# Designing a minibinder for a DhaL domain-containing protein

The target was a DhaL domain-containing protein from Ditrysia.

Target sequence: MKKFSEAVINYITTSSLQFPSKVIWELSEIAEDDMGGTSGGIYSLGLAAAAQSLAGEKAIDILAWQRSLESALQAISKYGGAEPGDRTMLDTLHSALKALRSGLKGGDAKKALTETIVAAEKGAKATITMMAKAGRAAYVSSEHLREEDAGAHAAALWTRAILSKIIKELYA

Starting binder sequence: MTKRELALQLAFFNLIYVALPRPSLQQISPKTDEELREEKKEIARAFLEASGEYTEEEIEEILEEAFN

Structure prediction before any mutation:
Amino acid sequence: MKKFSEAVINYITTSSLQFPSKVIWELSEIAEDDMGGTSGGIYSLGLAAAAQSLAGEKAIDILAWQRSLESALQAISKYGGAEPGDRTMLDTLHSALKALRSGLKGGDAKKALTETIVAAEKGAKATITMMAKAGRAAYVSSEHLREEDAGAHAAALWTRAILSKIIKELYA
Amino acid sequence: MTKRELALQLAFFNLIYVALPRPSLQQISPKTDEELREEKKEIARAFLEASGEYTEEEIEEILEEAFN
Repeated sequence: MKKFSEAVINYITTSSLQFPSKVIWELSEIAEDDMGGTSGGIYSLGLAAAAQSLAGEKAIDILAWQRSLESALQAISKYGGAEPGDRTMLDTLHSALKALRSGLKGGDAKKALTETIVAAEKGAKATITMMAKAGRAAYVSSEHLREEDAGAHAAALWTRAILSKIIKELYA
Repeated sequence: MTKRELALQLAFFNLIYVALPRPSLQQISPKTDEELREEKKEIARAFLEASGEYTEEEIEEILEEAFN
């Protein structure tokens, strides 16, 4: 959609991108106003909660980002009415959060991030056999039950994209 | 979800990577202005391509004007 693309381009070209909480907040507004669909509303809820969590941090380290993800998932669940197991992006991101939290206790950041990527993909694959909460009253064909939820799939892909770049930069 | 929509979401979320503070590990340097500009340009290109609303020539004109 041209409007969404223009909003993102305008933001990229006019902003310093130096303050993580502000960046995440601005992304929440772009998602709400211009991304559209159910995804835009859900991402906006999560990104806004993540931004507020980051704004409260004294230092933006990897644990600050873990807490921001936790806040995002809580907001999506509370205001979006979804839980893990309902065949949504939460299945991906909740699986990712669990792996990230567990891996960071181990002290090996590269391993923790690598395991988080795998967990996100496993979470997305798990949606193949789930029944959508929002569509429980509606019939869902068996062909649809053989594919990952589209939102869960997308979340696994951008999780891999972000974390792969971080891993490369940390261990180049 | 369409292939175009997926590409737009991937490019959108890459902004989180650009906004990440670089780890303060001993040998990791901050991004130069040129490196940051190139990362922004790459994301903008991905958005314009995924939109399907611009020719390659139009995309190059937009990027040149916005990022020099």

Every structure and change in binding described here was predicted by computation, and none was checked by measurement.

## 1. Positions 6 and 9

We began with glutamine in place of the binder's Leu6 and histidine in place of Gln9. Leu6 had rested on target Ala154 and Leu157, while Gln9 had hydrogen-bonded to target Tyr43.

So how did this pair fare? Predicted binding hardly changed, and the starting sequence remained our working design. Gln6 only grazed the target, while His9 lay against target Met35 and Tyr43. A loss and a gain may have cancelled.

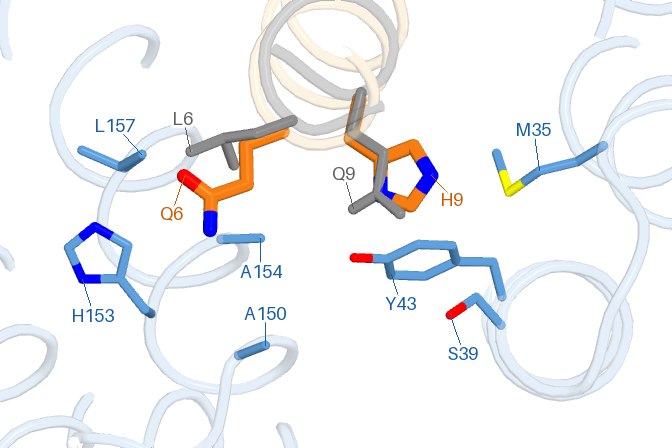
Glutamine at 6 and histidine at 9 near target Met35, Tyr43, Ala154 and Leu157, with old side chains gray, new ones orange and target residues blue. The close-ups each come from a single predicted structure, whose polar contacts are dashed; a bond that most other predictions lack is treated as absent in the text.

## 2. Positions 43 and 48

Next came lysine in place of Ile43 and phenylalanine in place of Leu48. These residues of the binder's second helix had touched target Ile12 and Ile9, respectively.

This variant was expected to bind less tightly than the working design, and was dropped. It had no reliable pose, but either charge or extra bulk might have suited those isoleucines poorly.

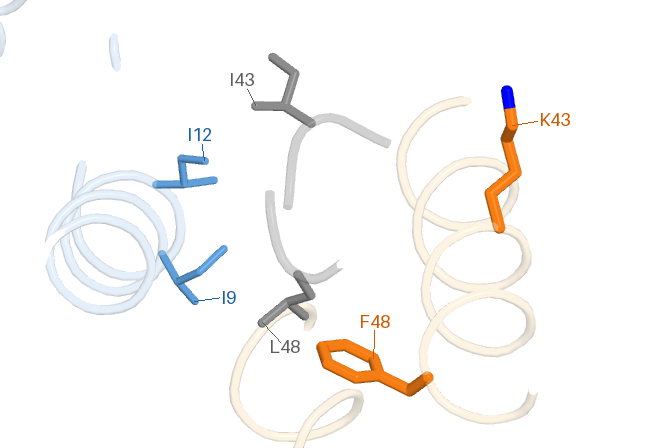
Lysine at 43 and phenylalanine at 48, overlaid on the earlier pose beside target Ile9 and Ile12.

## 3. Positions 19 and 23

Here we had asparagine in place of the binder's Ala19, which had met target Val23, and glutamine in place of Pro23, which had met target Leu170.

With these mutations, predicted affinity stayed about level, so neither was kept. Asn19 made no lasting contact, and Gln23 just brushed target Leu17. The original contacts were probably peripheral.

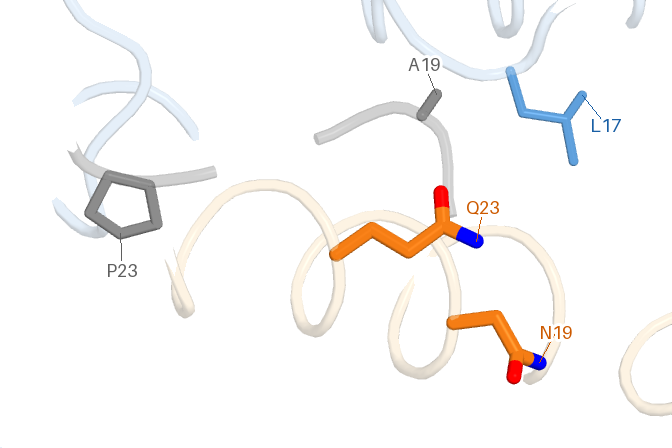
Asparagine at 19 and glutamine at 23 with target Leu17, the old binder overlaid on the new pose.

## 4. Positions 12 and 25

This variant carried glutamine in place of Phe12 and phenylalanine in place of Leu25. The binder's Phe12 had nestled among target Phe4, Val8, Leu27, Ile30, Met35 and Leu47, while Leu25 had touched target Leu170.

The computed verdict was detrimental, and we discarded it. No dependable pose emerged. A polar amide in that greasy pocket was a plausible cause, though the mutations were not tested apart.

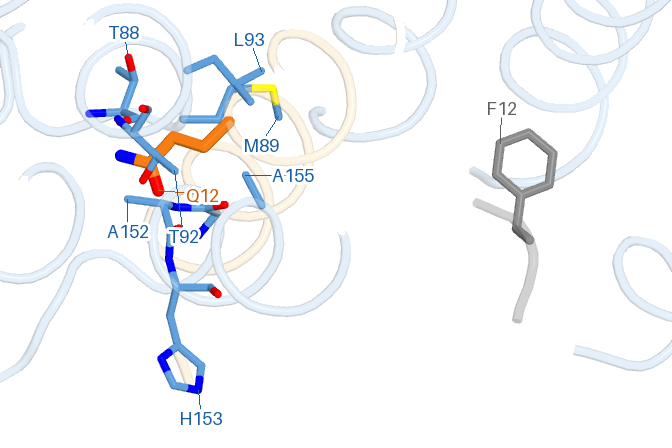
Glutamine at 12, overlaid on the earlier pose, with target residues including Thr88, Met89, Thr92 and His153.

## 5. Positions 14 and 47

Then came glycine in place of the binder's Asn14 and tryptophan in place of Phe47. Asn14 had hydrogen-bonded to target Lys165, and Phe47 had covered target Phe4, Ser5 and Val8.

In the prediction, the pair seemed unfavorable to binding, and it was set aside. The pose was uncertain. Glycine may have loosened the first helix, or tryptophan may have been too large.

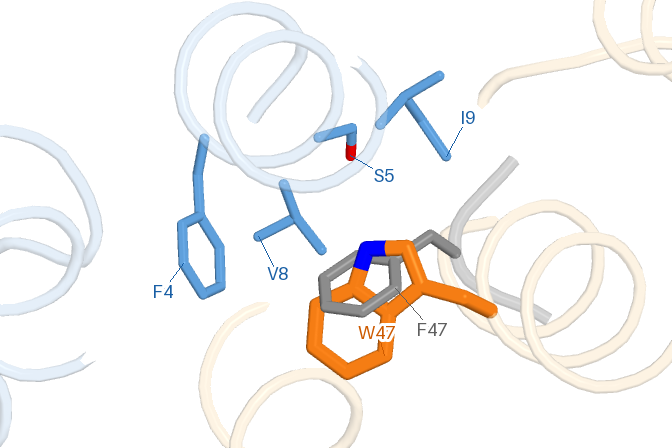
Tryptophan at 47, overlaid on the earlier pose near target Phe4, Ser5, Val8 and Ile9.

## 6. Position 21

Now consider isoleucine in place of Pro21, in the binder's first helix. The proline had touched target Pro20, Ile60 and Trp65.

Our model suggested that this greatly enhanced recognition of the target, and it became the working design. Ile21 lay against target Ile166, while binder Phe13 picked up target Ile162 and binder Leu20 reached target Pro20. Isoleucine restored a backbone amide hydrogen and offered a branched hydrophobic side chain, which probably helped the helix settle against this nonpolar surface.

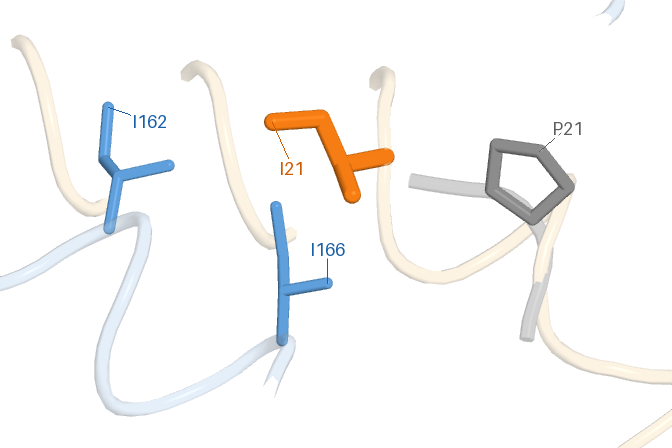
Isoleucine at 21 near target Ile162 and Ile166, with the old binder overlaid on the new pose.

## 7. Position 16

We then tried threonine in place of the binder's Ile16, which by now leaned on target Leu27.

What did that do? It badly hurt predicted binding, and isoleucine stayed. The model could not place the variant with confidence. Threonine kept the branching but was shorter and carried a hydroxyl, so this spot probably needed nonpolar bulk.

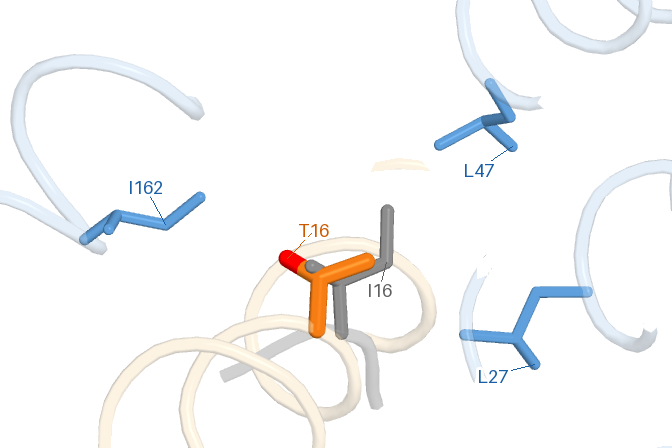
Threonine at 16 with target Leu27, Leu47 and Ile162.

## 8. Positions 8 and 13

This variant had valine in place of the binder's Leu8 and leucine in place of Phe13. Leu8 had touched target Phe4, and Phe13 had spanned target Tyr43, Trp158 and Ile162.

It was expected to bind far less tightly than the working design, and was rejected. Without a trustworthy pose, we could only infer that the smaller side chains left gaps against the target's aromatic rings.

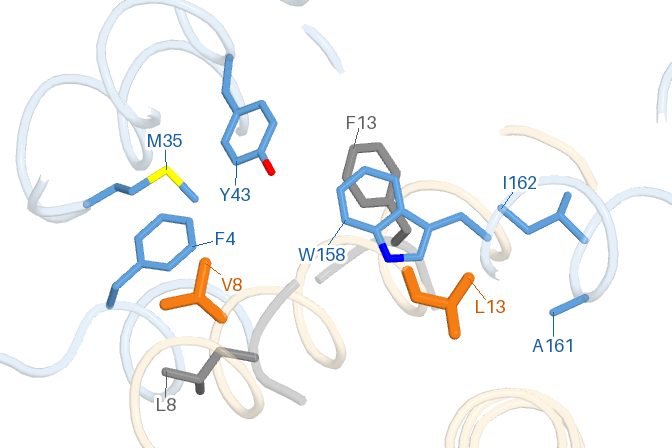
Valine at 8 and leucine at 13 near target Phe4, Tyr43, Trp158 and Ile162.

## 9. Positions 9 and 20

Histidine in place of the binder's Gln9 returned, now with valine in place of Leu20. Gln9 had hydrogen-bonded to target Ser39 and Tyr43, and Leu20 had contacted target Pro20, Val23, Ile24 and Trp65.

With this pair, predicted affinity rose sharply, and both mutations entered the working design. His9 kept those hydrogen bonds and added packing against target Met35, while Val20 retained leucine's partners. A polar ring and a more compact hydrophobe may have fitted more snugly, but neither could be credited alone.

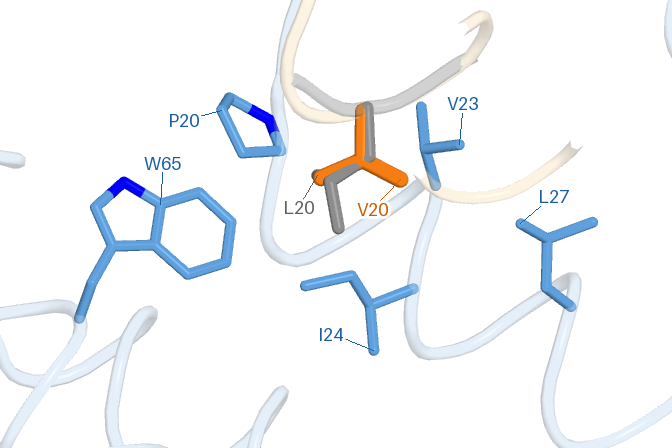
Valine at 20 among target Pro20, Val23, Ile24, Leu27 and Trp65.

## 10. Position 20

Next was methionine in place of the binder's Val20, which had sat among target Pro20, Val23, Ile24 and Trp65.

The computed verdict was strongly detrimental, so valine remained. Met20 still touched target Trp65 and reached Ile166, but left the other partners behind. Leucine and valine had both engaged that cluster, suggesting that it preferred a branched side chain to a long, flexible one.

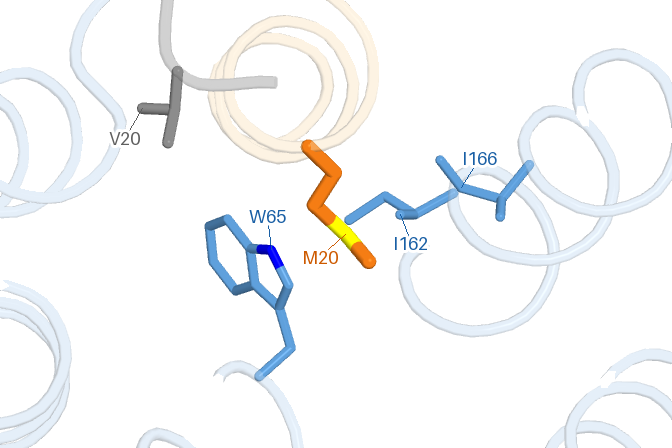
Methionine at 20 near target Trp65, Ile162 and Ile166, with the old binder overlaid on the new pose.

## 11. Positions 54 and 67

Here we had arginine in place of the binder's Tyr54 and alanine in place of Phe67. Tyr54 had lain against target Lys2, and Phe67 against target Ile12 and Thr13.

The pair appeared unfavorable to modelled binding and was not kept. Arg54 hydrogen-bonded to target Ser5 and the Lys2 backbone, and formed a salt bridge with target Glu6, while Ala67 lost steady contact. Polar bonds compete with water, and perhaps these could not repay the loss of aromatic packing.

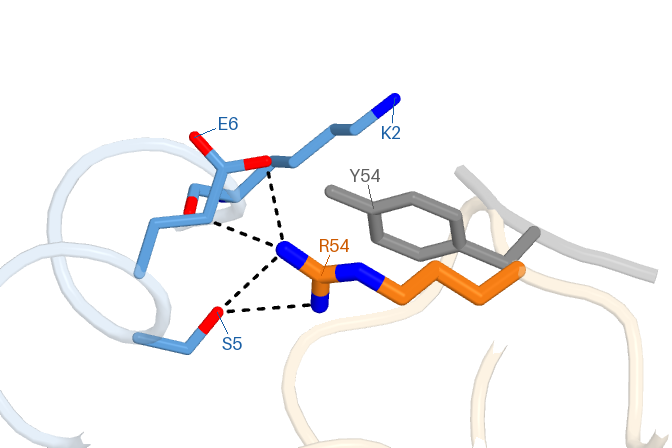
Arginine at 54 beside target Lys2, Ser5 and Glu6.

## 12. Positions 25 and 53

In the binder's loops came asparagine in place of Leu25 and aspartate in place of Glu53. Leu25 had touched target Glu169 and Leu170, and Glu53 had touched target Lys2.

Our model suggested that these enhanced recognition, and both joined the working design. Asn25 only skimmed target Leu170, and Asp53 stayed against target Lys2. Elsewhere, binder Phe12, Leu15 and Ile21 gained hydrophobic contacts, while His9 lost its bond to target Ser39. The mutated residues' own contacts did not explain the improvement.

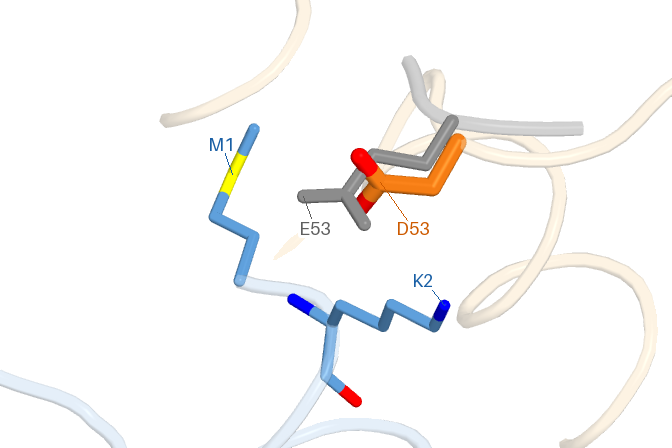
Aspartate at 53 near target Met1 and Lys2.

## 13. Positions 10 and 40

We moved to phenylalanine in place of the binder's Leu10 and serine in place of Lys40. Leu10 had rested on target Leu157 and Trp158, and Lys40 had hydrogen-bonded to the backbone of target Ile12.

And the result? Predicted binding suffered greatly, so we dropped both. No convincing pose was found. The ring may have crowded its neighbors, or serine may have been too short to reach that backbone.

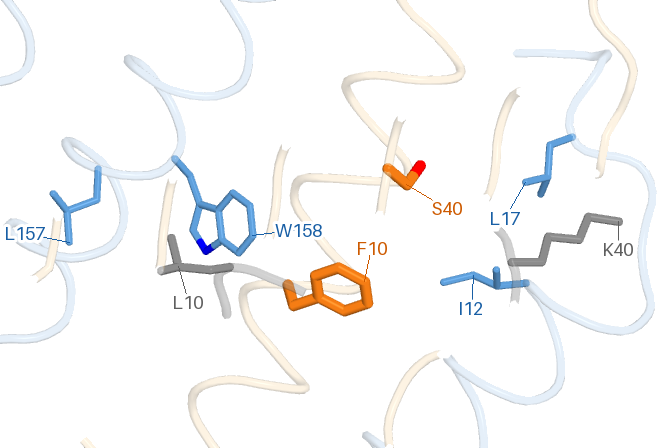
Phenylalanine at 10 and serine at 40 with target Ile12, Leu17, Leu157 and Trp158.

## 14. Positions 6 and 28

This variant put valine in place of the binder's Leu6 and tryptophan in place of Ile28. Leu6 had contacted target Ala154 and Leu157, and Ile28 target Glu169 and Leu170.

It was expected to bind less tightly, and the working design stood. Val6 scarcely reached target Leu157, and Trp28 held only target Leu170. Thinner packing at either site could have been responsible.

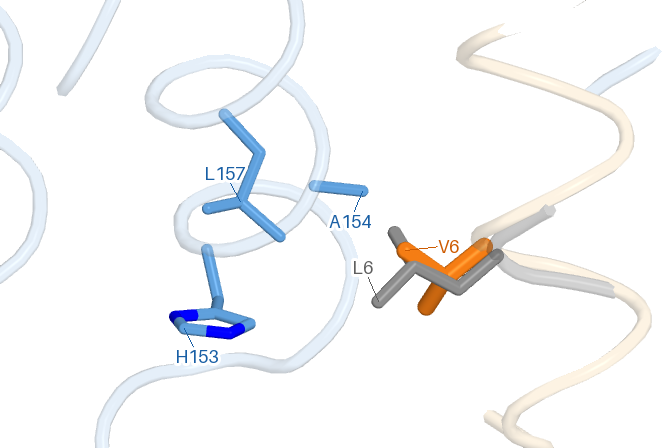
Valine at 6 near target His153, Ala154 and Leu157.

## 15. Positions 12 and 13

Then came leucine in place of both Phe12 and Phe13 of the binder. Phe12 had engaged target Phe4, Leu27 and Leu47, and Phe13 target Tyr43, Trp158 and Ile162.

With these mutations, predicted affinity fell steeply, and both rings stayed. Leu12 touched target Leu27 and Tyr43, Leu13 kept only target Trp158, and contacts near the binder's N-terminus rearranged. Hydrophobicity alone was apparently insufficient without the size and flat shape of one or both rings.

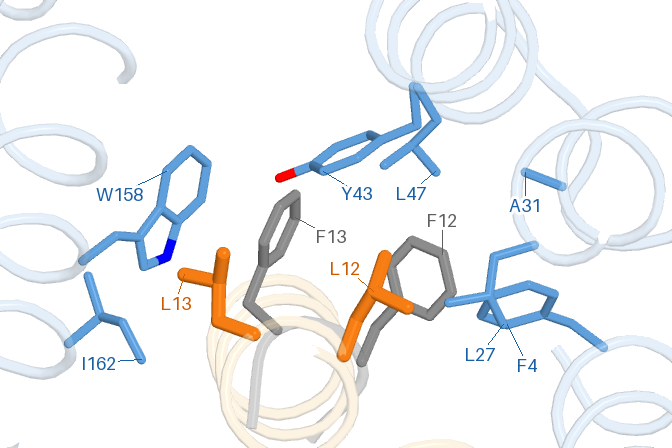
Leucines at 12 and 13 among target Phe4, Leu27, Tyr43, Leu47, Trp158 and Ile162.

## 16. Positions 44 and 47

Next we had phenylalanine in place of the binder's Ala44 and serine in place of Phe47. Ala44 had touched target Ile9. Phe47 had covered target Phe4, Ser5 and Val8, with a backbone hydrogen bond to Ser5.

The computed verdict was severely detrimental, and neither was retained. The pose was unresolved, but crowding at 44 or a hollow at 47 could have unseated the second helix.

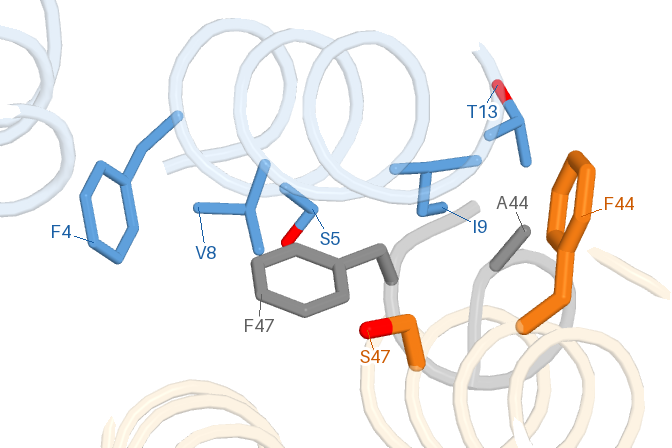
Phenylalanine at 44 and serine at 47 near target Phe4, Ser5, Val8 and Ile9.

## 17. Positions 15 and 47

This variant combined tyrosine in place of the binder's Leu15 with aspartate in place of Phe47. Leu15 had met target Ile12 and Leu27, and Phe47 target Phe4, Ser5 and Val8.

The pair seemed highly unfavorable to predicted binding and was discarded, again without a reliable pose. Burying a charge at 47 would probably have been costly, though the bulkier tyrosine may also have interfered.

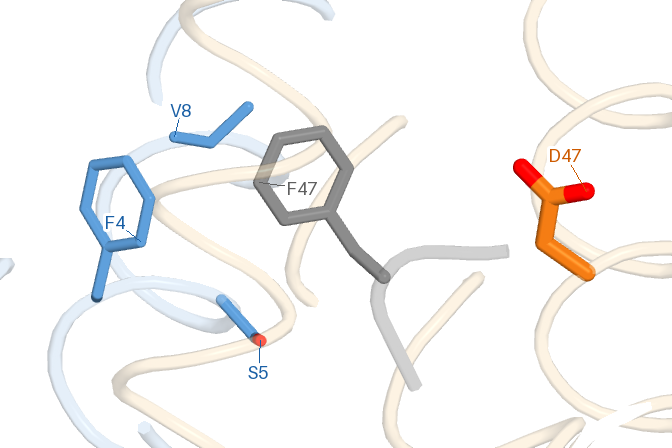
Aspartate at 47, overlaid on the earlier pose beside target Phe4, Ser5 and Val8.

## 18. Position 6

We revisited glutamine in place of the binder's Leu6, this time alone. The leucine had lain against target Ala154 and Leu157.

Our model suggested that this hindered recognition, so leucine stayed. Gln6 made only glancing contact with target Ala150, His153, Ala154 and Leu157. The patch probably preferred a hydrophobe with leucine's reach. In variant 1, the accompanying histidine or the different background may have masked this cost.

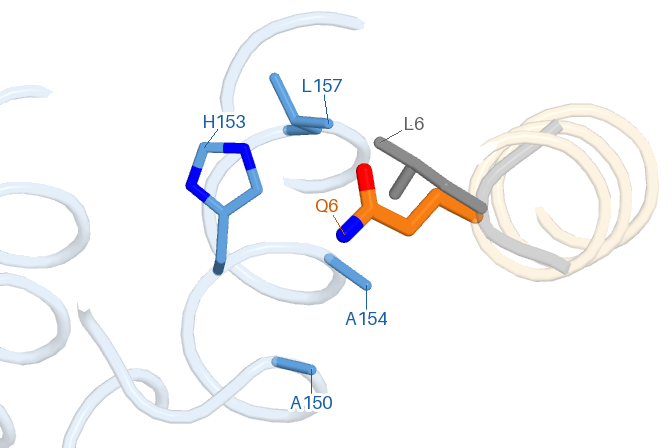
Glutamine at 6 near target Ala150, His153, Ala154 and Leu157.

## What this target wanted from a binder

The best design was variant 12, which carried His9, Val20, Ile21, Asn25 and Asp53. It had a confidently modelled interface and was predicted to bind far better than the start.

Final binder sequence: MTKRELALHLAFFNLIYVAVIRPSNQQISPKTDEELREEKKEIARAFLEASGDYTEEEIEEILEEAFN

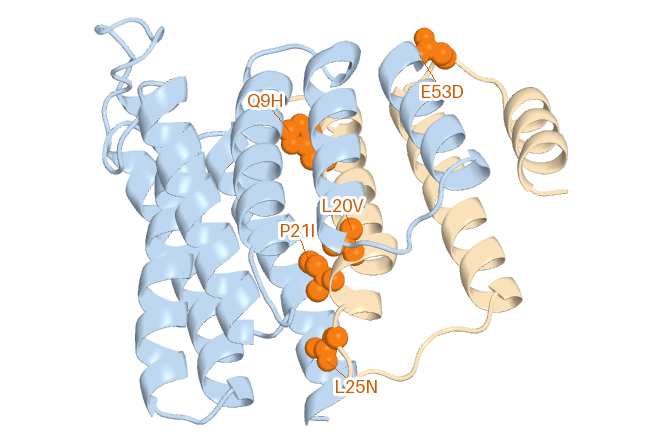
The whole final complex, with the target pale blue, the binder pale orange and side chains that differ from the start shown as orange spheres.

The predictions favored a largely hydrophobic face on the binder's first helix. Single mutations supported leucine at 6, isoleucine at 16, valine over methionine at 20, and isoleucine over proline at 21, the last facing target Trp65, Ile162 and Ile166.

Paired mutations gave less certain support to the binder's Phe12 against target Phe4, Leu27 and Leu47, its Phe13 against target Tyr43, Trp158 and Ile162, and its Phe47 against target Phe4, Ser5 and Val8. Polar residues fitted at binder position 9, where histidine bonded to target Tyr43, and at loop positions 25 and 53.

The predictions argued against shrinking those phenylalanines, placing polar groups on the central hydrophobic face, or giving up aromatic packing for extra polar bonds. Added bulk was no dependable help either: the favored side chains appeared to be those that matched the shape of the surface.